The target was an S1 RNA binding family protein from Amycolatopsis thermoflava.

Target sequence: MSQYQVSQAVWRDFLAQHADGGVIAATVTRVLPFGALVELPPGVPGLLSRPAWTAEAEAGERVEVRIASLDVENRRVSVVPA

Starting antibody Fv, numbered sequentially along each chain: VH: EVQLQESGAELMKPGASVKISCKATGYTITDAAMEWIKQRPGHSLEWIGEIKPRKGKTYYNEKVKGKVTFTADASSNTAYMQLSSLTSEDSAVYYCARREATISYWGQGTTLTVSS VL: DIELTQSPATLSVTPGDSVSLSCRASQSVGANLHWYQQKSHESPRLLIKYAKQLMSGIPSRFSGSGSGTDFTLSINSVETEDFGVYFCQQTFPYSVTFGGGTKLDIK

All structures and binding outcomes described here were computed rather than measured.

## Heavy R54→Y

Predicted engagement of the target by the heavy R54→Y mutant stayed about the same. In CDR-H2, the arginine had rested against target E58 and hydrogen-bonded to it through its own backbone. Tyrosine kept the packing but not the bond, and a salt bridge between light K52 and target D13 also disappeared. The contacts did not explain why these losses cost so little. The starting design remained the current lead.

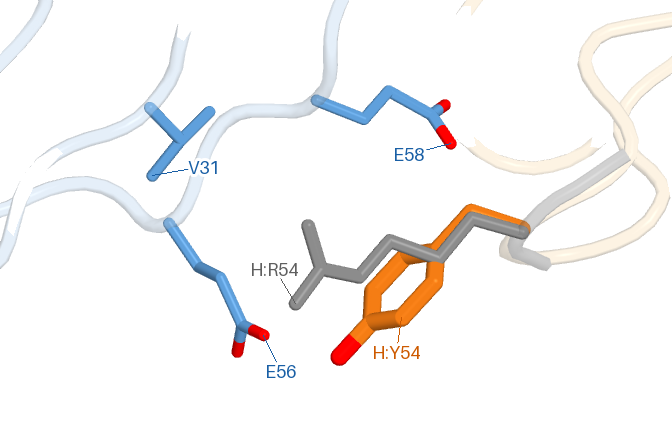
Heavy R54→Y, with the old side chain in gray, the new one in orange, and target V31, E56 and E58 in blue. Only one of the repeated predictions is pictured each time, with dashes for its possible hydrogen bonds; only those that persist from model to model count as bonds in the text.

## Heavy E100→W

Following heavy E100→W, the complex showed severely impaired binding in the prediction. This CDR-H3 glutamate had only grazed target T27 and G60, yet with tryptophan the antibody could not be placed reliably. Perhaps the indole was too bulky for the space, or the glutamate had helped to shape the loop.

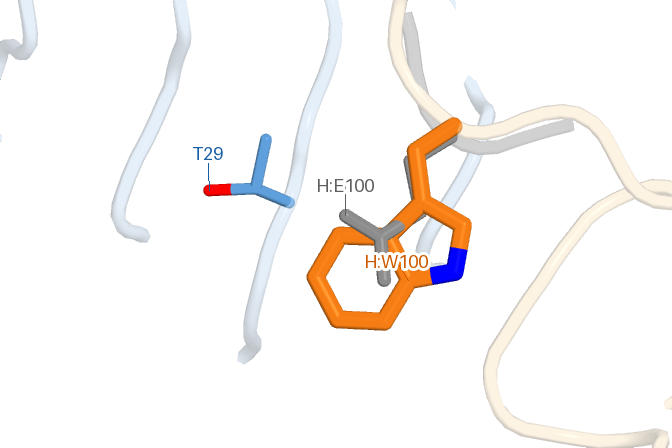
Heavy E100→W beside target T29.

## Light A31→T

Light A31→T left predicted affinity essentially unchanged. The CDR-L1 alanine had scarcely reached Q17, a helical residue of the target, whereas threonine leaned against it and formed a hydrogen bond. An exposed bond of this kind may barely repay the cost of displacing water. The substitution was not kept.

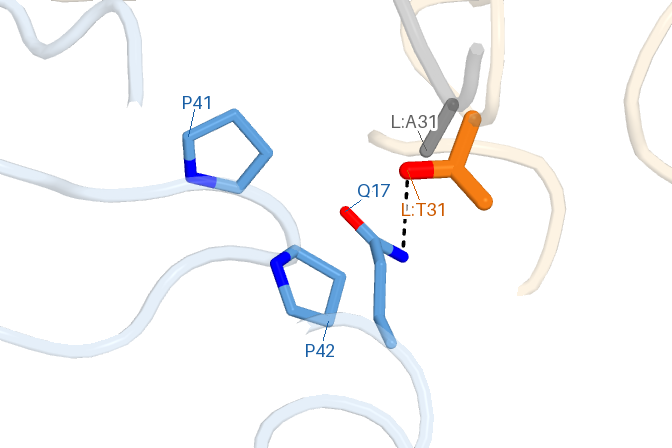
Light A31→T with target Q17, P41 and P42.

## Light N32→D + Y50→L

Light N32→D + Y50→L was unfavorable for predicted binding, and the mutant had no dependable pose. Light N32 had only brushed target P41, but light Y50, in CDR-L2, had hydrogen-bonded to target E39 and lain across E39, P41, P42 and G43. Losing that ring and its hydroxyl was a plausible cause, although this pair could not separate it from the added negative charge.

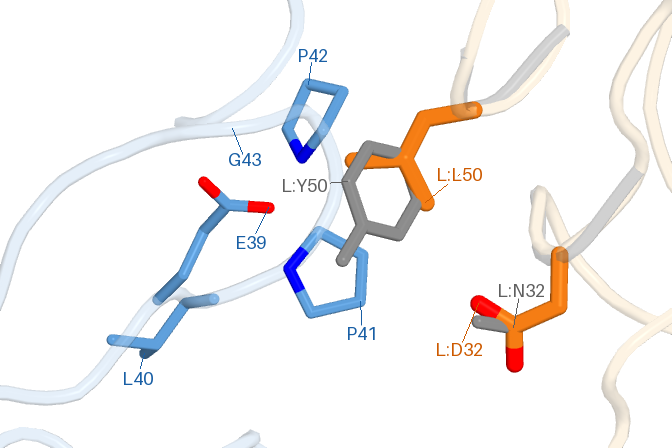
Light N32→D + Y50→L laid onto the earlier design's pose, with target E39, L40, P41, P42 and G43.

## Light A31→L

For light A31→L, the interface was predicted to bind better, and this mutant became the current lead. Leucine reached target D13 and P42, where its branched hydrocarbon probably covered surface that alanine had left exposed, including the proline ring.

The effects spread further. Light Q53 gained a hydrogen bond to the backbone of target P42, heavy K55 settled against target E58, and light Y94 met target A25. Meanwhile, heavy A101 left target T27, and light K49 lost its salt bridge to target E39.

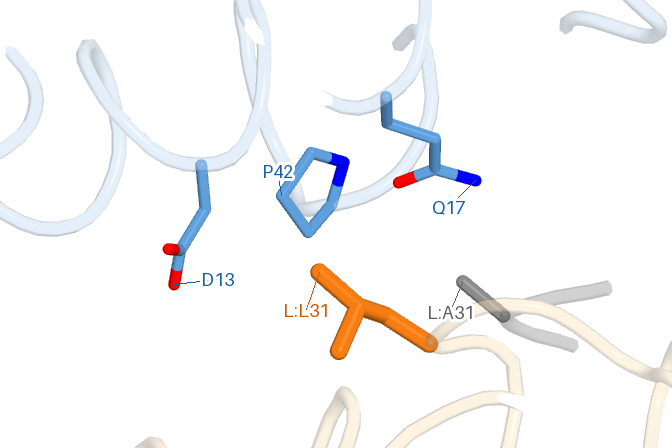
Light A31→L with target D13, Q17 and P42.

## Heavy R99→E

Modelled engagement by the heavy R99→E mutant waned sharply. The CDR-H3 arginine had hydrogen-bonded to the backbone of target G60 while sitting near the like charge of target R62. Reversing the charge might have looked attractive, but no convincing pose emerged. Glutamate cannot donate a hydrogen bond to a backbone carbonyl, and that bond probably mattered more than any repulsion.

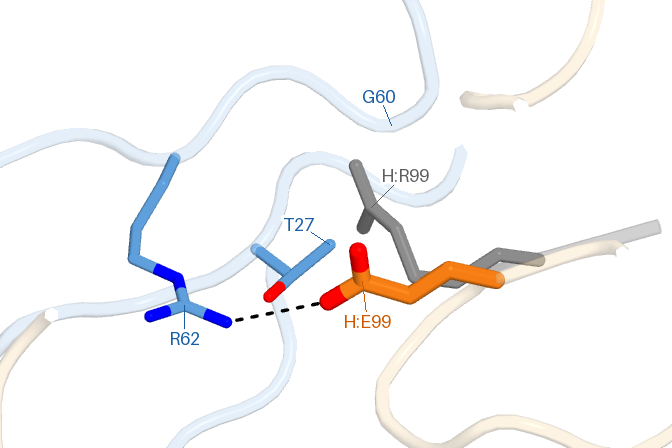
Heavy R99→E with target T27, G60 and R62.

## Light L31→W

After light L31→W, the complex showed weaker computed binding. Tryptophan still touched target D13 and added packing and a hydrogen bond with Q17, but gave up P42. Light N32 also came away from target P41, and light Y94 from target A25, although heavy A101 regained target T27. Together with the threonine result, this suggested that covering the proline was worth more than bonding to the glutamine.

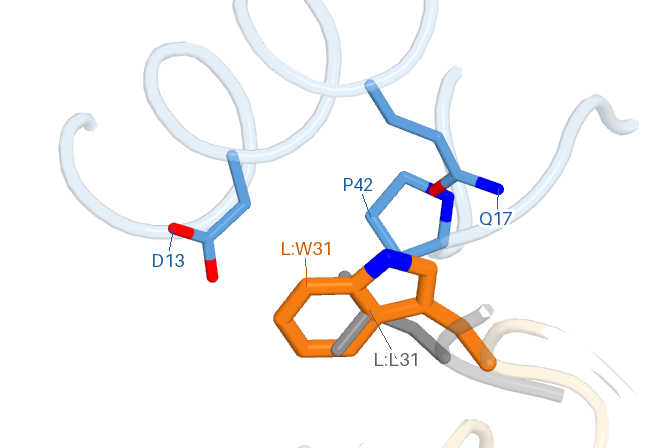
Light L31→W with target D13, Q17 and P42.

## Light T91→S

Light T91→S raised predicted affinity and joined light L31 in the current lead. The CDR-L3 threonine had made only glancing contact with target R62, whereas serine hydrogen-bonded to it. Removing the methyl group may have let the hydroxyl, or the loop around it, approach the arginine more comfortably. The gain came despite light Y94 losing contact with target A25.

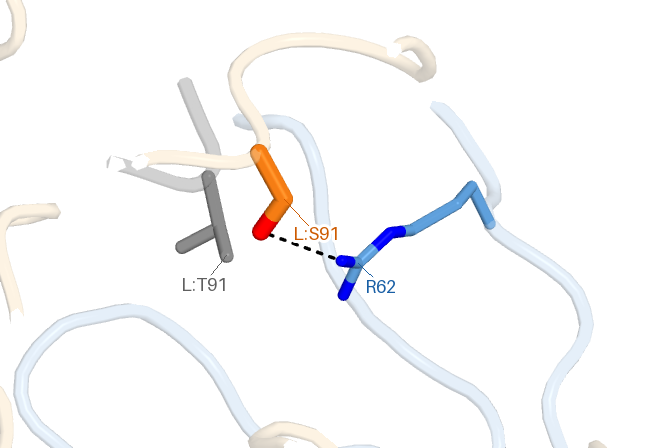
Light T91→S beside target R62.

## Light Y50→F

Light Y50→F was strongly unfavorable for modelled binding. Phenylalanine preserved the ring's packing against target P41 and P42, and the only contact lost was the hydrogen bond to target E39. Because the two side chains differ by just a hydroxyl, this was unusually clean evidence that the bond to the carboxylate mattered.

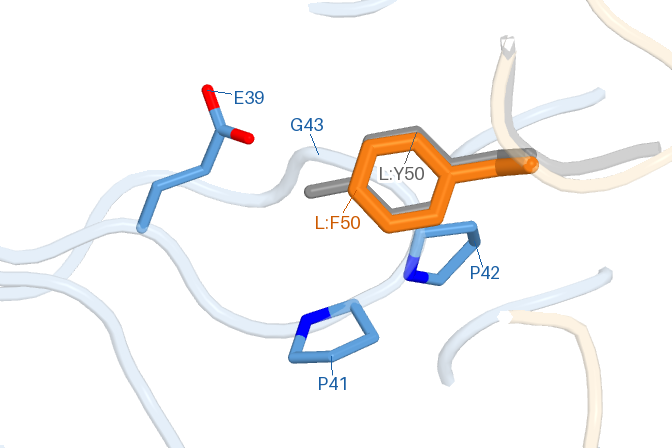
Light Y50→F with target E39, P41, P42 and G43.

## Heavy R99→K

With heavy R99→K, the interface was predicted to bind far worse. Arginine had bonded to the backbone of target G60 and, in the current lead, also lain against target R62. Lysine kept the charge but gave no trustworthy pose. Since glutamate had also fared badly, the position seemed to need the reach and flat, hydrogen-donating guanidinium of arginine.

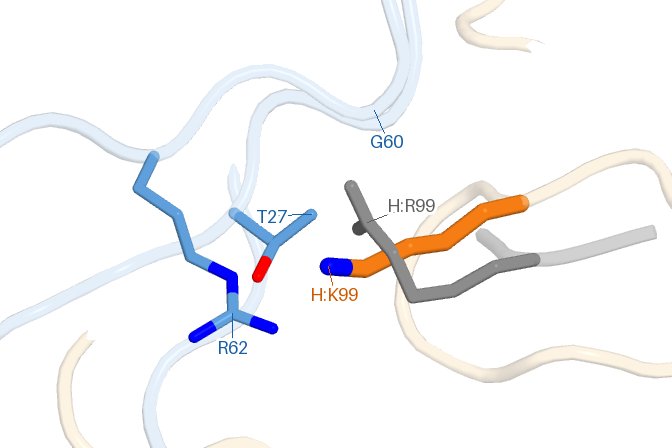
Heavy R99→K with target T27, G60 and R62.

## Light Y50→L

Computed engagement fell steeply for light Y50→L on its own. Tyrosine had bonded to target E39 and covered P41 and P42, while the leucine mutant could not be positioned with confidence. A hydrophobic side chain with neither ring nor hydroxyl was apparently insufficient, so this substitution could well have accounted for the decline of the earlier double mutant.

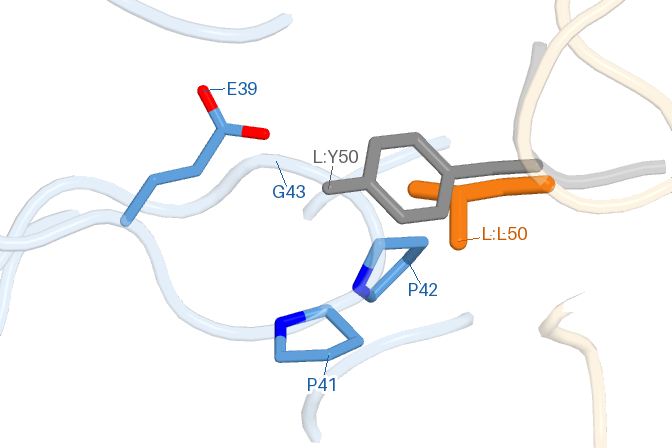
Light Y50→L laid onto the earlier design's pose, with target E39, P41, P42 and G43.

## Light K52→Y

Following light K52→Y, predicted binding was much as before. In CDR-L2, the lysine's salt bridge to target D13 gave way to a hydrogen bond with the same residue and packing against V10 and D13 on the target helix. Elsewhere, heavy K52 lost contact with target G60, and heavy K55 with target E56. Gains and losses appeared to cancel, and the current lead kept its lysine.

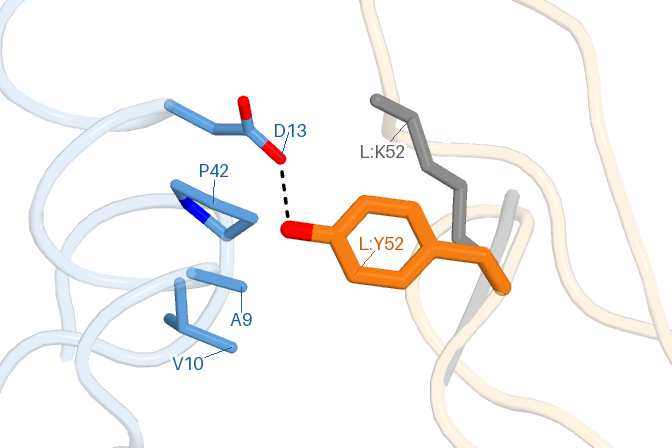
Light K52→Y with target A9, V10, D13 and P42.

## Light F92→N + P93→I

Light F92→N + P93→I increased computed affinity, and both substitutions entered the current lead. Phenylalanine had made no consistent target contact, and asparagine merely skimmed target R62, as did both proline and isoleucine next door. The clearer change was at light S91, which now bonded to target R62 through its backbone instead of its side chain. Heavy R99 also stopped packing against that arginine.

Replacing a proline frees the backbone, so a reshaped CDR-L3 was a reasonable explanation, but neither substitution could be credited alone.

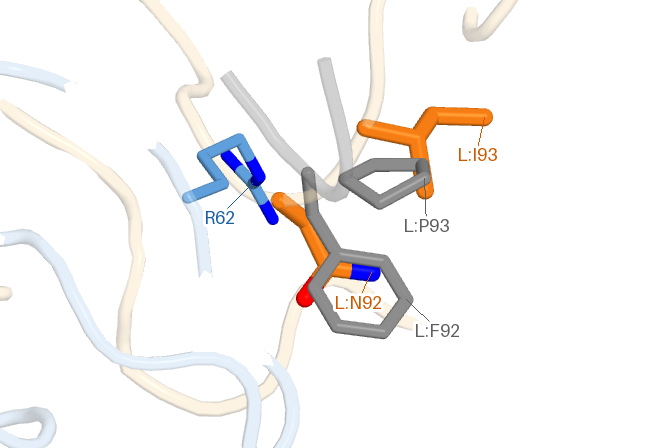
Light F92→N + P93→I beside target R62.

## Light S91→E

Light S91→E was roughly neutral for predicted binding and was not carried forward. Despite its complementary charge, glutamate formed no salt bridge with target R62 and hardly touched it. The backbone hydrogen bond went, as did the contact between light Y94 and that arginine. In possible compensation, heavy R99 and light I93 both moved against target R62, and light I93 also reached target E64.

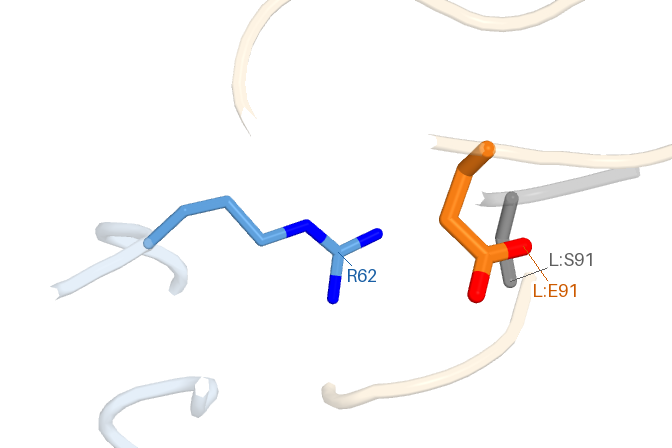
Light S91→E beside target R62.

## Light Y50→N

The light Y50→N mutant was predicted to bind much more poorly, and no reliable arrangement of the complex was found. Asparagine can donate hydrogen bonds, but it was probably too short to reach target E39 as tyrosine had, and it offered no broad ring to lay over target P41, P42 and G43.

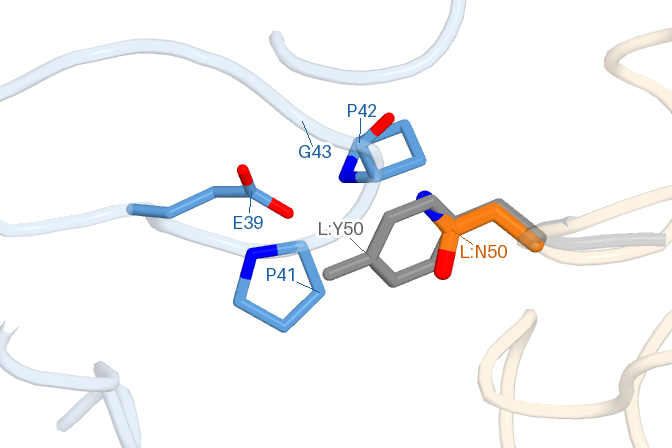
Light Y50→N laid onto the earlier design's pose, with target E39, P41, P42 and G43.

## Heavy P53→K

Predicted engagement by the heavy P53→K mutant dropped greatly. Proline had only just touched target E58, and lysine, rather than pairing with that acid, found no stable partner on the target. Neighboring heavy K52 also lost contact with target G60. These small changes did not explain so large a decline, though the proline may have held CDR-H2 in a useful shape.

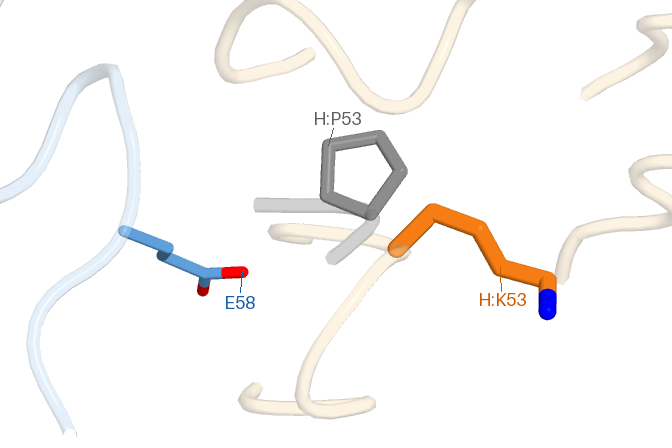
Heavy P53→K beside target E58.

## The resulting design

The best design overall carried light A31→L + T91→S + F92→N + P93→I, with the heavy chain unchanged. It was predicted to bind far better than the starting antibody, and its interface was modelled with confidence.

Final sequence: VH: EVQLQESGAELMKPGASVKISCKATGYTITDAAMEWIKQRPGHSLEWIGEIKPRKGKTYYNEKVKGKVTFTADASSNTAYMQLSSLTSEDSAVYYCARREATISYWGQGTTLTVSS VL: DIELTQSPATLSVTPGDSVSLSCRASQSVGLNLHWYQQKSHESPRLLIKYAKQLMSGIPSRFSGSGSGTDFTLSINSVETEDFGVYFCQQSNIYSVTFGGGTKLDIK

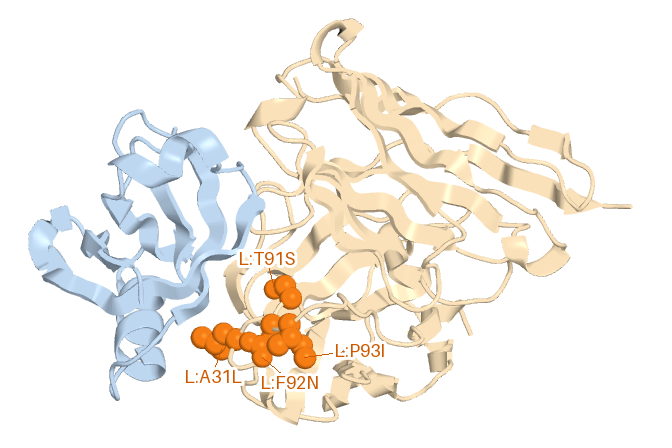
The whole final complex, with the target in pale blue, the binder in pale orange, and side chains that differ from the start as orange spheres.

Above all, the predictions favored keeping two anchors. Light Y50 supplied both a hydroxyl for target E39 and a ring for target P41, P42 and G43, while heavy R99 reached the backbone of target G60. In the final model, heavy R54 through K57 also cradled target E58 with backbone hydrogen bonds, an arrangement that heavy P53 may have supported.

Around these anchors, the predictions preferred a medium-sized aliphatic side chain at light 31, against target D13 and P42. Near target R62, they favored serine over threonine at light 91, with asparagine and isoleucine together at light 92 and 93. Tyrosine at heavy 54 or light 52 and glutamate at light 91 were tolerated without benefit.

They argued against replacing either anchor, even conservatively, and against tryptophan at heavy 100 or light 31 and lysine at heavy 53. Placing an opposite charge near target R62 or E58 never improved predicted binding, which suggested that this surface rewarded close fit and hydrogen-bond geometry more than simple charge matching.